# Tuning a minibinder against a BlaI/MecI/CopY family transcriptional regulator

Target sequence: MARKKSQQLTDTEQQIMQILWDKGEASVKDITEILSQEKATAYTTVQTMCKIIAEKGYADFRKEGRAFIYSPKITQSEARQGALKALLNRFFGGSPEILAQHLIKETDLDLQDLEALQDKIDAAKE

Starting binder, 66 residues: EEEFPEEFESFLEELIEIAEREDDEESAELARRMRELLRDRRARRSRRFRRLLFRYAFRFIISFFQ

Predicted complex (target, then binder):
Amino acid sequence: MARKKSQQLTDTEQQIMQILWDKGEASVKDITEILSQEKATAYTTVQTMCKIIAEKGYADFRKEGRAFIYSPKITQSEARQGALKALLNRFFGGSPEILAQHLIKETDLDLQDLEALQDKIDAAKE
Amino acid sequence: EEEFPEEFESFLEELIEIAEREDDEESAELARRMRELLRDRRARRSRRFRRLLFRYAFRFIISFFQ
């Protein structure tokens, strides 16, 4: 089960990352207090989830006094882009043009749909 | 009429999960429609519904490149 699929965040891990992206950094105590506003969450549970998030590559931590301060290792935009890029790479080799060719071949896209796709691809190129 | 390849089903399931995580209502709506079509085994055998499913997938992917 050490396959690449296990690198995605669970719902609670995503909530923790959202806190980190919003605040820039946070201690396990701060995260626990914020999460507990919605659902009672034990400090040790949050500590374990933060460790998993760091192992998955989403966050780093440092020690300030006795506190462990977690911070995002990647941006929210990078995390979103990485997930979609990984999916496209696995299926189509990471090229929107290859995706479009497969869909033309497998489905009857109309001309308007193809033009819209090409326009978006062209606009995304810099 | 033929079922689409298993690879496309796996691709679409993962794409739907990505779309469900977006905060905007358009992505959430696309995800819901794609999931409805994907779960309907008879629709997956229909070329018309298969085309619609991939059109929704295209819309989400295109919006991501903005």

The site on the regulator was mostly helical. In the starting model, binder helix 1 lay along the target's Ala83, Leu84, Leu87, Leu88, Phe91 and Phe92, while binder helix 4 crossed its Leu103, Leu109 and Leu117. The target's Arg80 and Arg90 each paired with a binder glutamate.

Nothing was measured in a lab: every structure and every outcome here was a computed prediction. Each variant was built on the best design so far, called the parent. Mutated residues always belong to the binder, and the residues they touch belong to the target.

## Helix 1 and the end of helix 4

The first variant had leucine in place of Ile18 and proline in place of Arg47. Ile18, in helix 1, had rested against the target's Ala83 and Leu84, while Arg47, in helix 4, had no lasting contact. With these mutations, the predicted complex appeared about as stable as the parent, which was retained. Leu18 met the same residues, as might be expected from an equally large hydrophobic side chain.

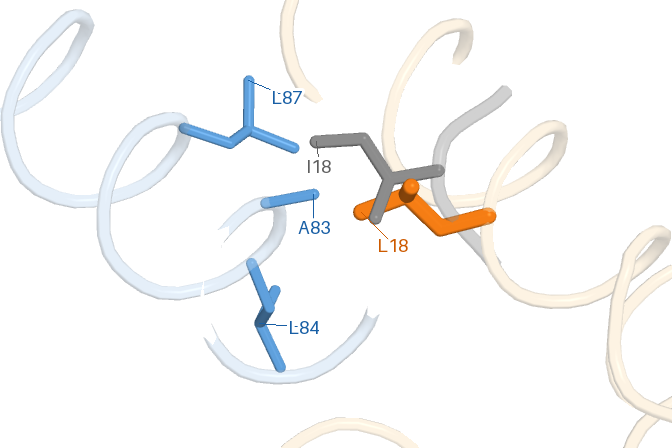
Leucine (new, orange) in place of Ile18 (old, gray), with the target's Ala83, Leu84 and Leu87 in blue. In every panel, a dashed line is a polar contact in that particular model; the description keeps to bonds found in a majority of the models.

Next came leucine in place of Phe8 and valine in place of Phe64. Phe8 had touched the target's Phe91, Phe92 and His102, and Phe64, near the end of helix 4, its Arg80, Gln81 and Leu84. The pair left the binder's predicted hold tighter, and this variant became the parent. Leu8 gave up Phe91, while Val64 kept its neighbors and added a hydrogen bond from its backbone to Gln81. Smaller side chains may have let the helices settle closer, though neither mutation was tested alone.

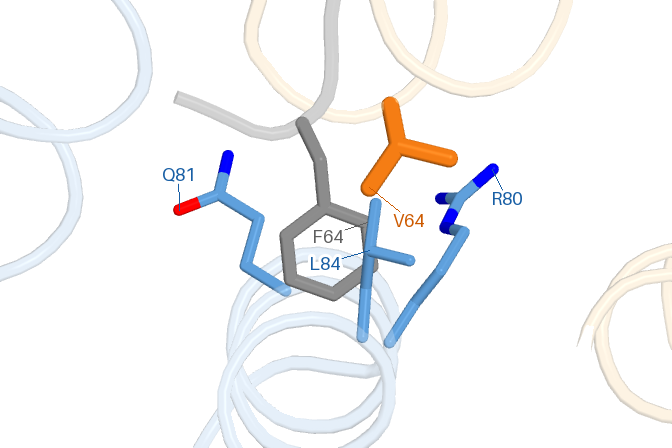
Valine in place of Phe64, beside the target's Arg80, Gln81 and Leu84.

The third variant put phenylalanine in place of Leu8, valine in place of Phe11, aspartate in place of Glu22 and valine in place of Arg51. Leu8 had touched the target's Phe92 and His102, and Phe11 had covered Leu87, Leu88, Phe91 and Phe92. Glu22 had formed a salt bridge with Arg80, and Arg51 had leaned on Glu106. The modelled hold was far looser, so the parent stayed. The binder could not be placed reliably, but losing the Phe11 ring from a hydrophobic patch was one plausible cause.

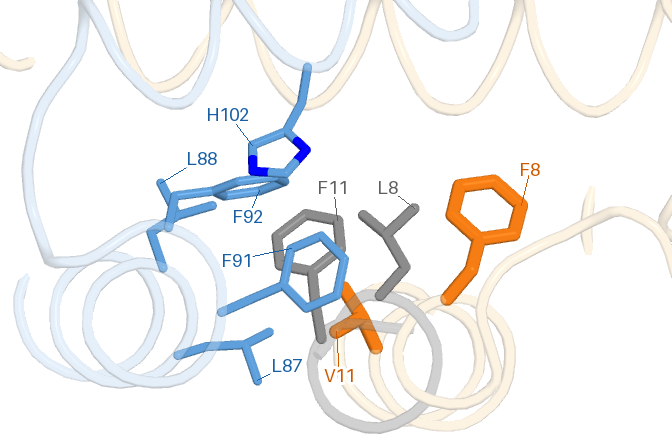
Valine in place of Phe11 and phenylalanine in place of Leu8, with the target's Leu87, Leu88, Phe91, Phe92 and His102.

## The aromatic face of helix 4

Leucine in place of Ile18 returned, now with tyrosine in place of Phe58. In this parent, Ile18 had touched the target's Ala83 and Leu87, and Phe58 its Leu109 and Leu117. The predicted effect was stronger binding, and both mutations were carried forward. Leu18 added Leu84, and Tyr58 added Leu103. Tyrosine offers the same flat ring to these leucines with a little more reach. It seemed the likelier contributor, since Leu18 had appeared earlier in a neutral variant, albeit in a different background.

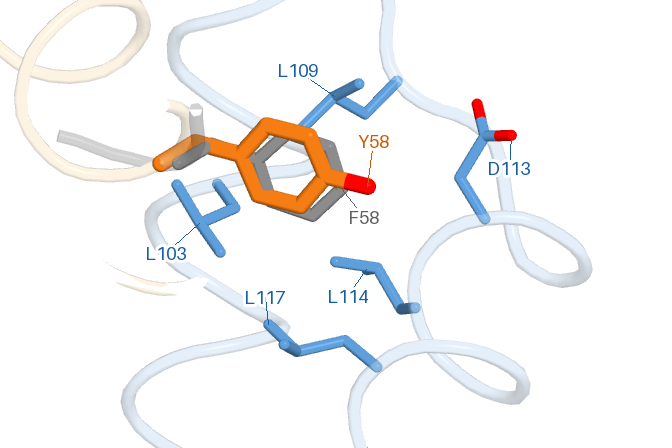
Tyrosine in place of Phe58, among target residues including Leu103, Leu109 and Leu117.

The next variant had phenylalanine in place of Leu12 and tryptophan in place of Phe54. Leu12 had no regular partner, while Phe54 had sat against the target's His102, Leu103 and Glu106. Carrying both, the modelled complex appeared more stable, and this became the parent. Phe12 stayed out of the interface, but Trp54 kept the old contacts and reached Leu99, which the binder's Phe11 no longer touched. The larger indole ring probably filled this hydrophobic area more fully.

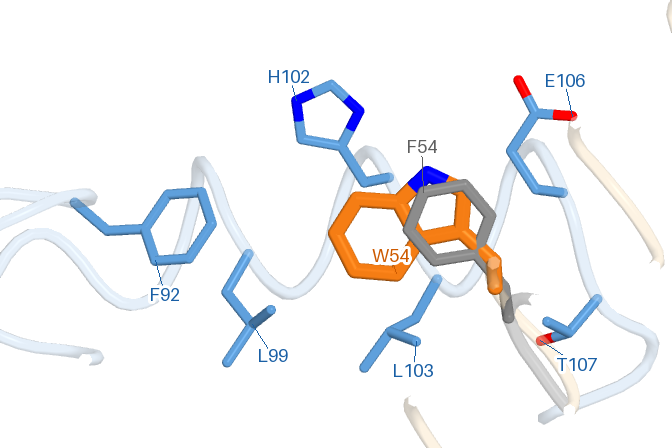
Tryptophan in place of Phe54, with target residues including Leu99, His102, Leu103 and Glu106.

Glycine in place of Arg50 was then paired with glutamine in place of Phe65. Arg50 had made a salt bridge with the target's Glu106, and Phe65 had nestled among Gln81, Leu84, Lys85, Lys120, Ile121 and Ala124. These mutations left the predicted hold much looser and were dropped. Both new residues only grazed the target, and the binder's Val64 lost its hydrogen bond. Removing a charge pair and a well-surrounded ring could each have hurt, and glycine also tends to destabilize helices.

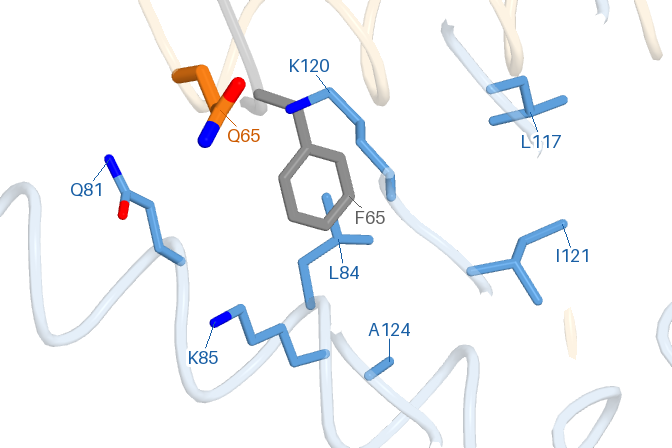
Glutamine in place of Phe65, with target residues including Gln81, Leu84, Lys120 and Ile121.

## Around the target's Arg80 and Gln81

Another variant restored two starting residues, with phenylalanine in place of both Leu8 and Val64. Leu8 had been touching the target's His102, and Val64 its Arg80, Gln81 and Leu84. The computed hold was far looser, and the parent stood. Phe8 gained Phe92, but position 64 lost its backbone hydrogen bond to Gln81, and the binder's Leu18 lost Leu87. This supported the idea that a ring was too bulky at one or both positions.

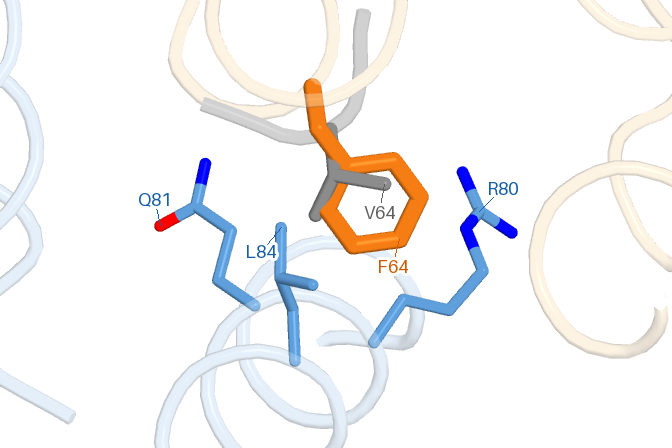
Phenylalanine in place of Val64, beside the target's Arg80, Gln81 and Leu84.

Asparagine in place of Arg51 came with histidine in place of Val64. Arg51 had touched the target's Glu106 and formed a salt bridge with Asp108, while Val64 had its backbone bond to Gln81. Binding was predicted to get weaker, so neither was kept. Asn51 made a hydrogen bond to the Glu106 backbone but could not replace the charge pair, and His64 lost Gln81 altogether. Either loss might have explained the decline.

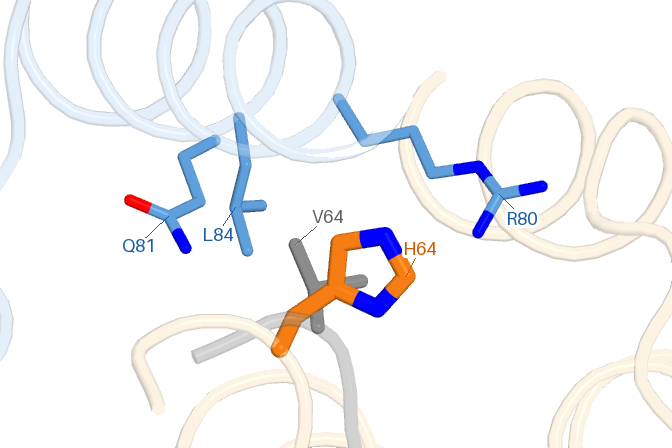
Histidine in place of Val64, with the target's Arg80, Gln81 and Leu84.

Two charges were then reversed where helix 1 runs into a loop, with glutamate in place of Arg21 and lysine in place of Glu22. The old residues had formed salt bridges with the target's Asp11 and Arg80, respectively. With these reversals, the predicted complex appeared far less stable than the parent, and they were discarded. No dependable binding arrangement emerged. In the parent's geometry, each new residue would have faced a like charge, making repulsion a reasonable explanation.

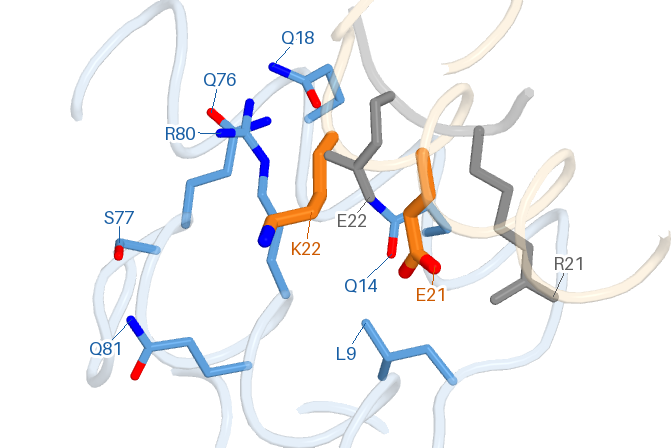
Glutamate in place of Arg21 and lysine in place of Glu22, overlaid on the parent's pose, with target residues including Leu9, Gln14 and Arg80.

Histidine in place of Tyr58 was tried with tyrosine in place of Val64. Tyr58 had lain across the target's Leu103, Leu109 and Leu117, and Val64 against Arg80, Gln81 and Leu84. The pair left the modelled hold much looser, and the parent remained. His58, smaller and more polar, lost Leu117. Tyr64 kept the backbone hydrogen bond but no longer fitted against Gln81, so that bond alone was evidently not enough. Poorer leucine coverage and extra bulk at position 64 may both have counted.

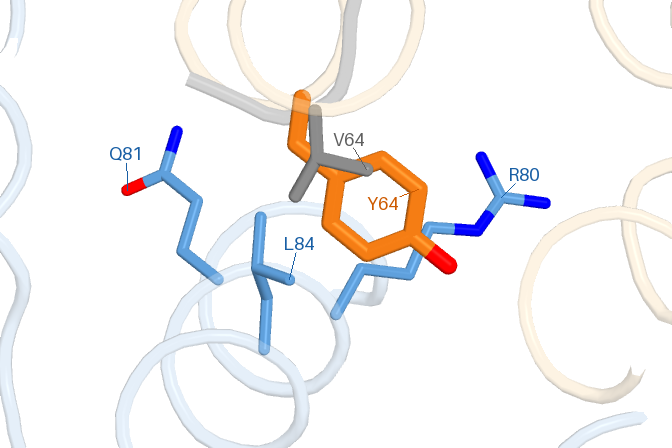
Tyrosine in place of Val64, next to the target's Arg80, Gln81 and Leu84.

## Across both contact helices

The next variant combined proline in place of Glu2, phenylalanine in place of Leu18, tryptophan in place of Arg51 and leucine in place of Ile61. Glu2 had paired with the target's Lys105, and Leu18 had touched Ala83, Leu84 and Leu87. Arg51 had met Glu106 and Asp108, and Ile61 had touched Leu84 and Leu117. The expected effect was stronger binding, and all four entered the parent.

Phe18 extended to Arg80, Trp51 lay against Thr107 and Asp108, and Leu61 added Leu88. Broader packing apparently outweighed the salt bridges lost at positions 2 and 51, though no single mutation could be credited.

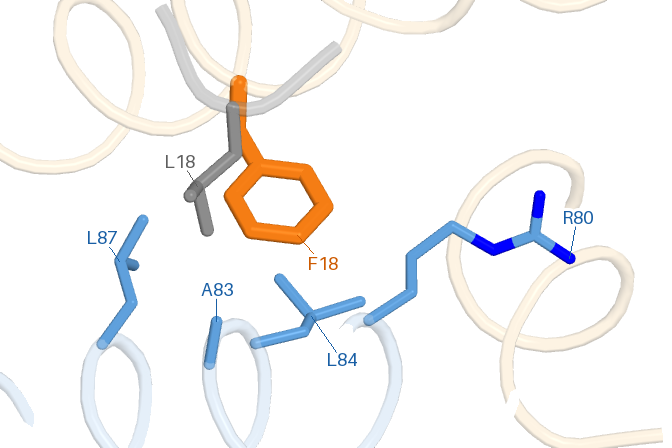
Phenylalanine in place of Leu18, with the target's Arg80, Ala83, Leu84 and Leu87.

Glutamate in place of Pro2 and phenylalanine in place of Trp54 followed. Pro2 had no lasting contact, while Trp54 had spanned the target's Leu99, His102, Leu103 and Glu106. The predicted hold was looser, so the parent was kept. Glu2 found no steady partner this time, and Phe54 fell short of Leu99, again suggesting that tryptophan's reach mattered.

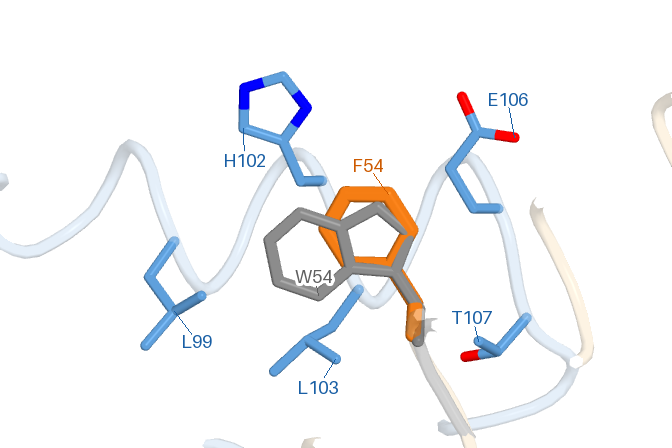
Phenylalanine in place of Trp54, with target residues including Leu99, His102, Leu103 and Glu106.

## Helix 1 along the target's Leu87 and Arg90

One variant carried phenylalanine in place of Leu8, aspartate in place of Glu14, valine in place of Phe18 and proline in place of Arg50. Leu8 had touched the target's Phe92 and His102, and Glu14 had lain on Leu87 and Phe91 while pairing with Arg90. Phe18 had covered Arg80, Ala83, Leu84 and Leu87, and Arg50 had paired with Glu106. The modelled complex appeared far less stable than the parent, which stayed. Val18 reached only Leu84, Asp14 kept its salt bridge but lost Phe91, and Pro50 had no charge to offer Glu106. Shorter side chains probably thinned the interface, and proline may have strained helix 4.

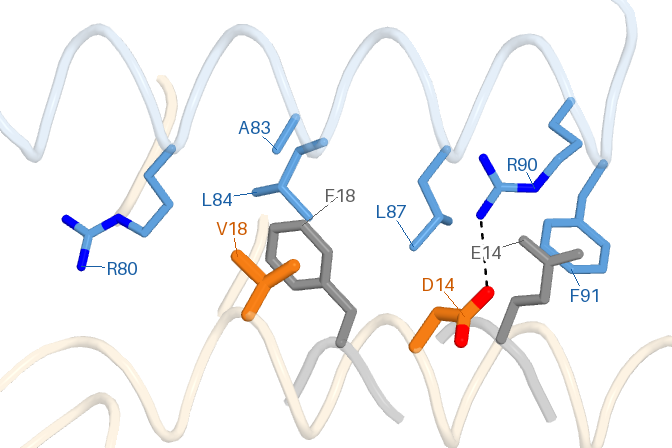
Valine in place of Phe18 and aspartate in place of Glu14, with target residues including Leu84, Leu87, Arg90 and Phe91.

Then came lysine in place of Leu8, methionine in place of Phe18, aspartate in place of Glu22 and glutamate in place of Gln66. Leu8 and Phe18 had the contacts just described, Glu22 had paired with the target's Arg80, and Gln66 had only brushed Lys120. The set left the predicted hold far looser and was not kept. Lys8 lost Phe92 and Met18 lost Arg80, whereas Asp22 and Glu66 preserved the old contacts. A charge beside the target's aromatic patch and the missing ring at position 18 were the likelier causes.

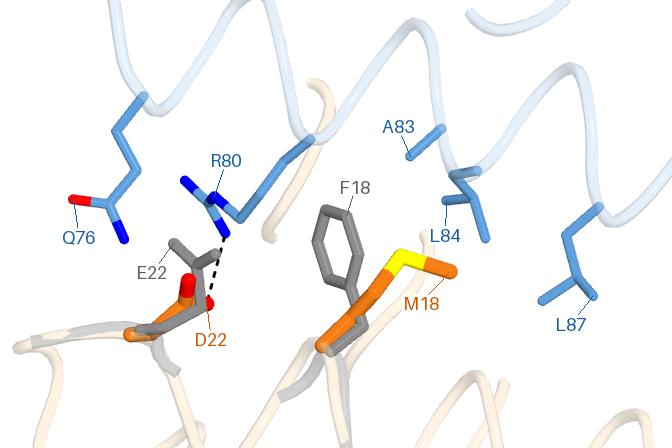
Methionine in place of Phe18 and aspartate in place of Glu22, with the parent overlaid on the new pose, near target residues including Arg80, Leu84 and Leu87.

Another set put isoleucine in place of Leu8, glutamine in place of Phe18, valine in place of Arg47 and phenylalanine in place of Tyr58. Leu8 and Phe18 started from the same contacts, Arg47 had no steady partner, and Tyr58 had covered the target's Leu103, Leu109 and Leu117. Binding was predicted to become much weaker, and the parent stood. Ile8 lost Phe92, and Gln18 merely skimmed Arg80 and Ala83, although Phe58 added Leu114. The damage probably lay in helix 1, where polar glutamine was a poor match for the target's leucines.

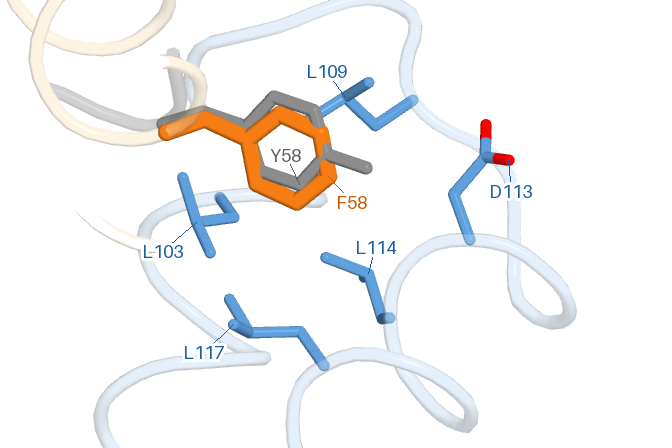
Phenylalanine in place of Tyr58, with target residues including Leu103, Leu109, Leu114 and Leu117.

Lysine in place of Glu14 was combined with aspartate in place of Ser63. Glu14 had touched the target's Leu87 and Phe91 and paired with Arg90, while Ser63 had no persistent contact. The computed hold was far looser, and both were dropped. Lys14 kept only Leu87, and its positive charge probably repelled Arg90. Asp63 stayed clear of the target, so the contacts said nothing about its share.

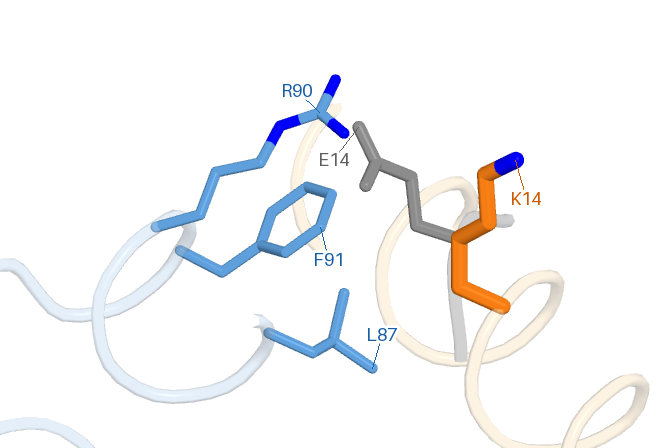
Lysine in place of Glu14, with the target's Leu87, Arg90 and Phe91.

## The whole interface

The best design was the variant that introduced Pro2, Phe18, Trp51 and Leu61, on top of Leu8, Phe12, Trp54, Tyr58 and Val64. Its predicted binding was far better than that of the starting design, and its interface was modelled with confidence.

Final binder: EPEFPEELESFFEELIEFAEREDDEESAELARRMRELLRDRRARRSRRFRWLLWRYAYRFLISVFQ

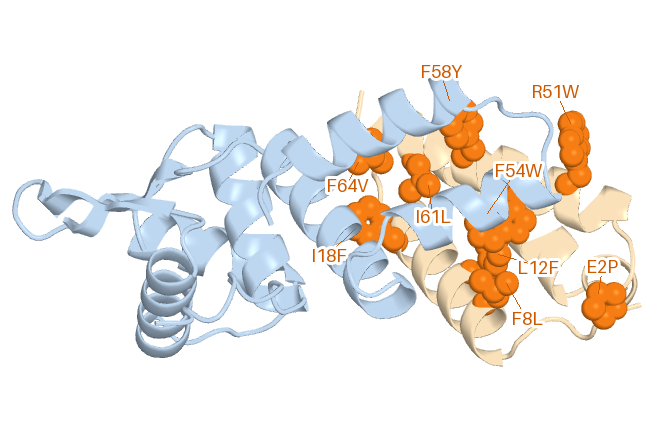
The final complex, with the target in pale blue, the binder in pale orange and side chains that differ from the start as orange spheres.

Overall, the predictions favored a broad hydrophobic face with matched charges at its edges, although mutations always came in groups, so each position's role remained an inference. On binder helix 1, they favored phenylalanine at 11 and 18, leucine at 8, and glutamate at 14 facing the target's Arg90, followed by an acidic loop residue at 22 facing Arg80. On helix 4, they favored tryptophan at 54 to reach the target's Leu99, tyrosine at 58, compact valine at 64 and phenylalanine at 65. The binder's Arg50, Trp51 and Leu61 completed that face.

The predictions disfavored variants with rings at 64, small or polar residues at 11, 18 or 65, glycine or proline at 50, and reversed charges at 14, 21 or 22.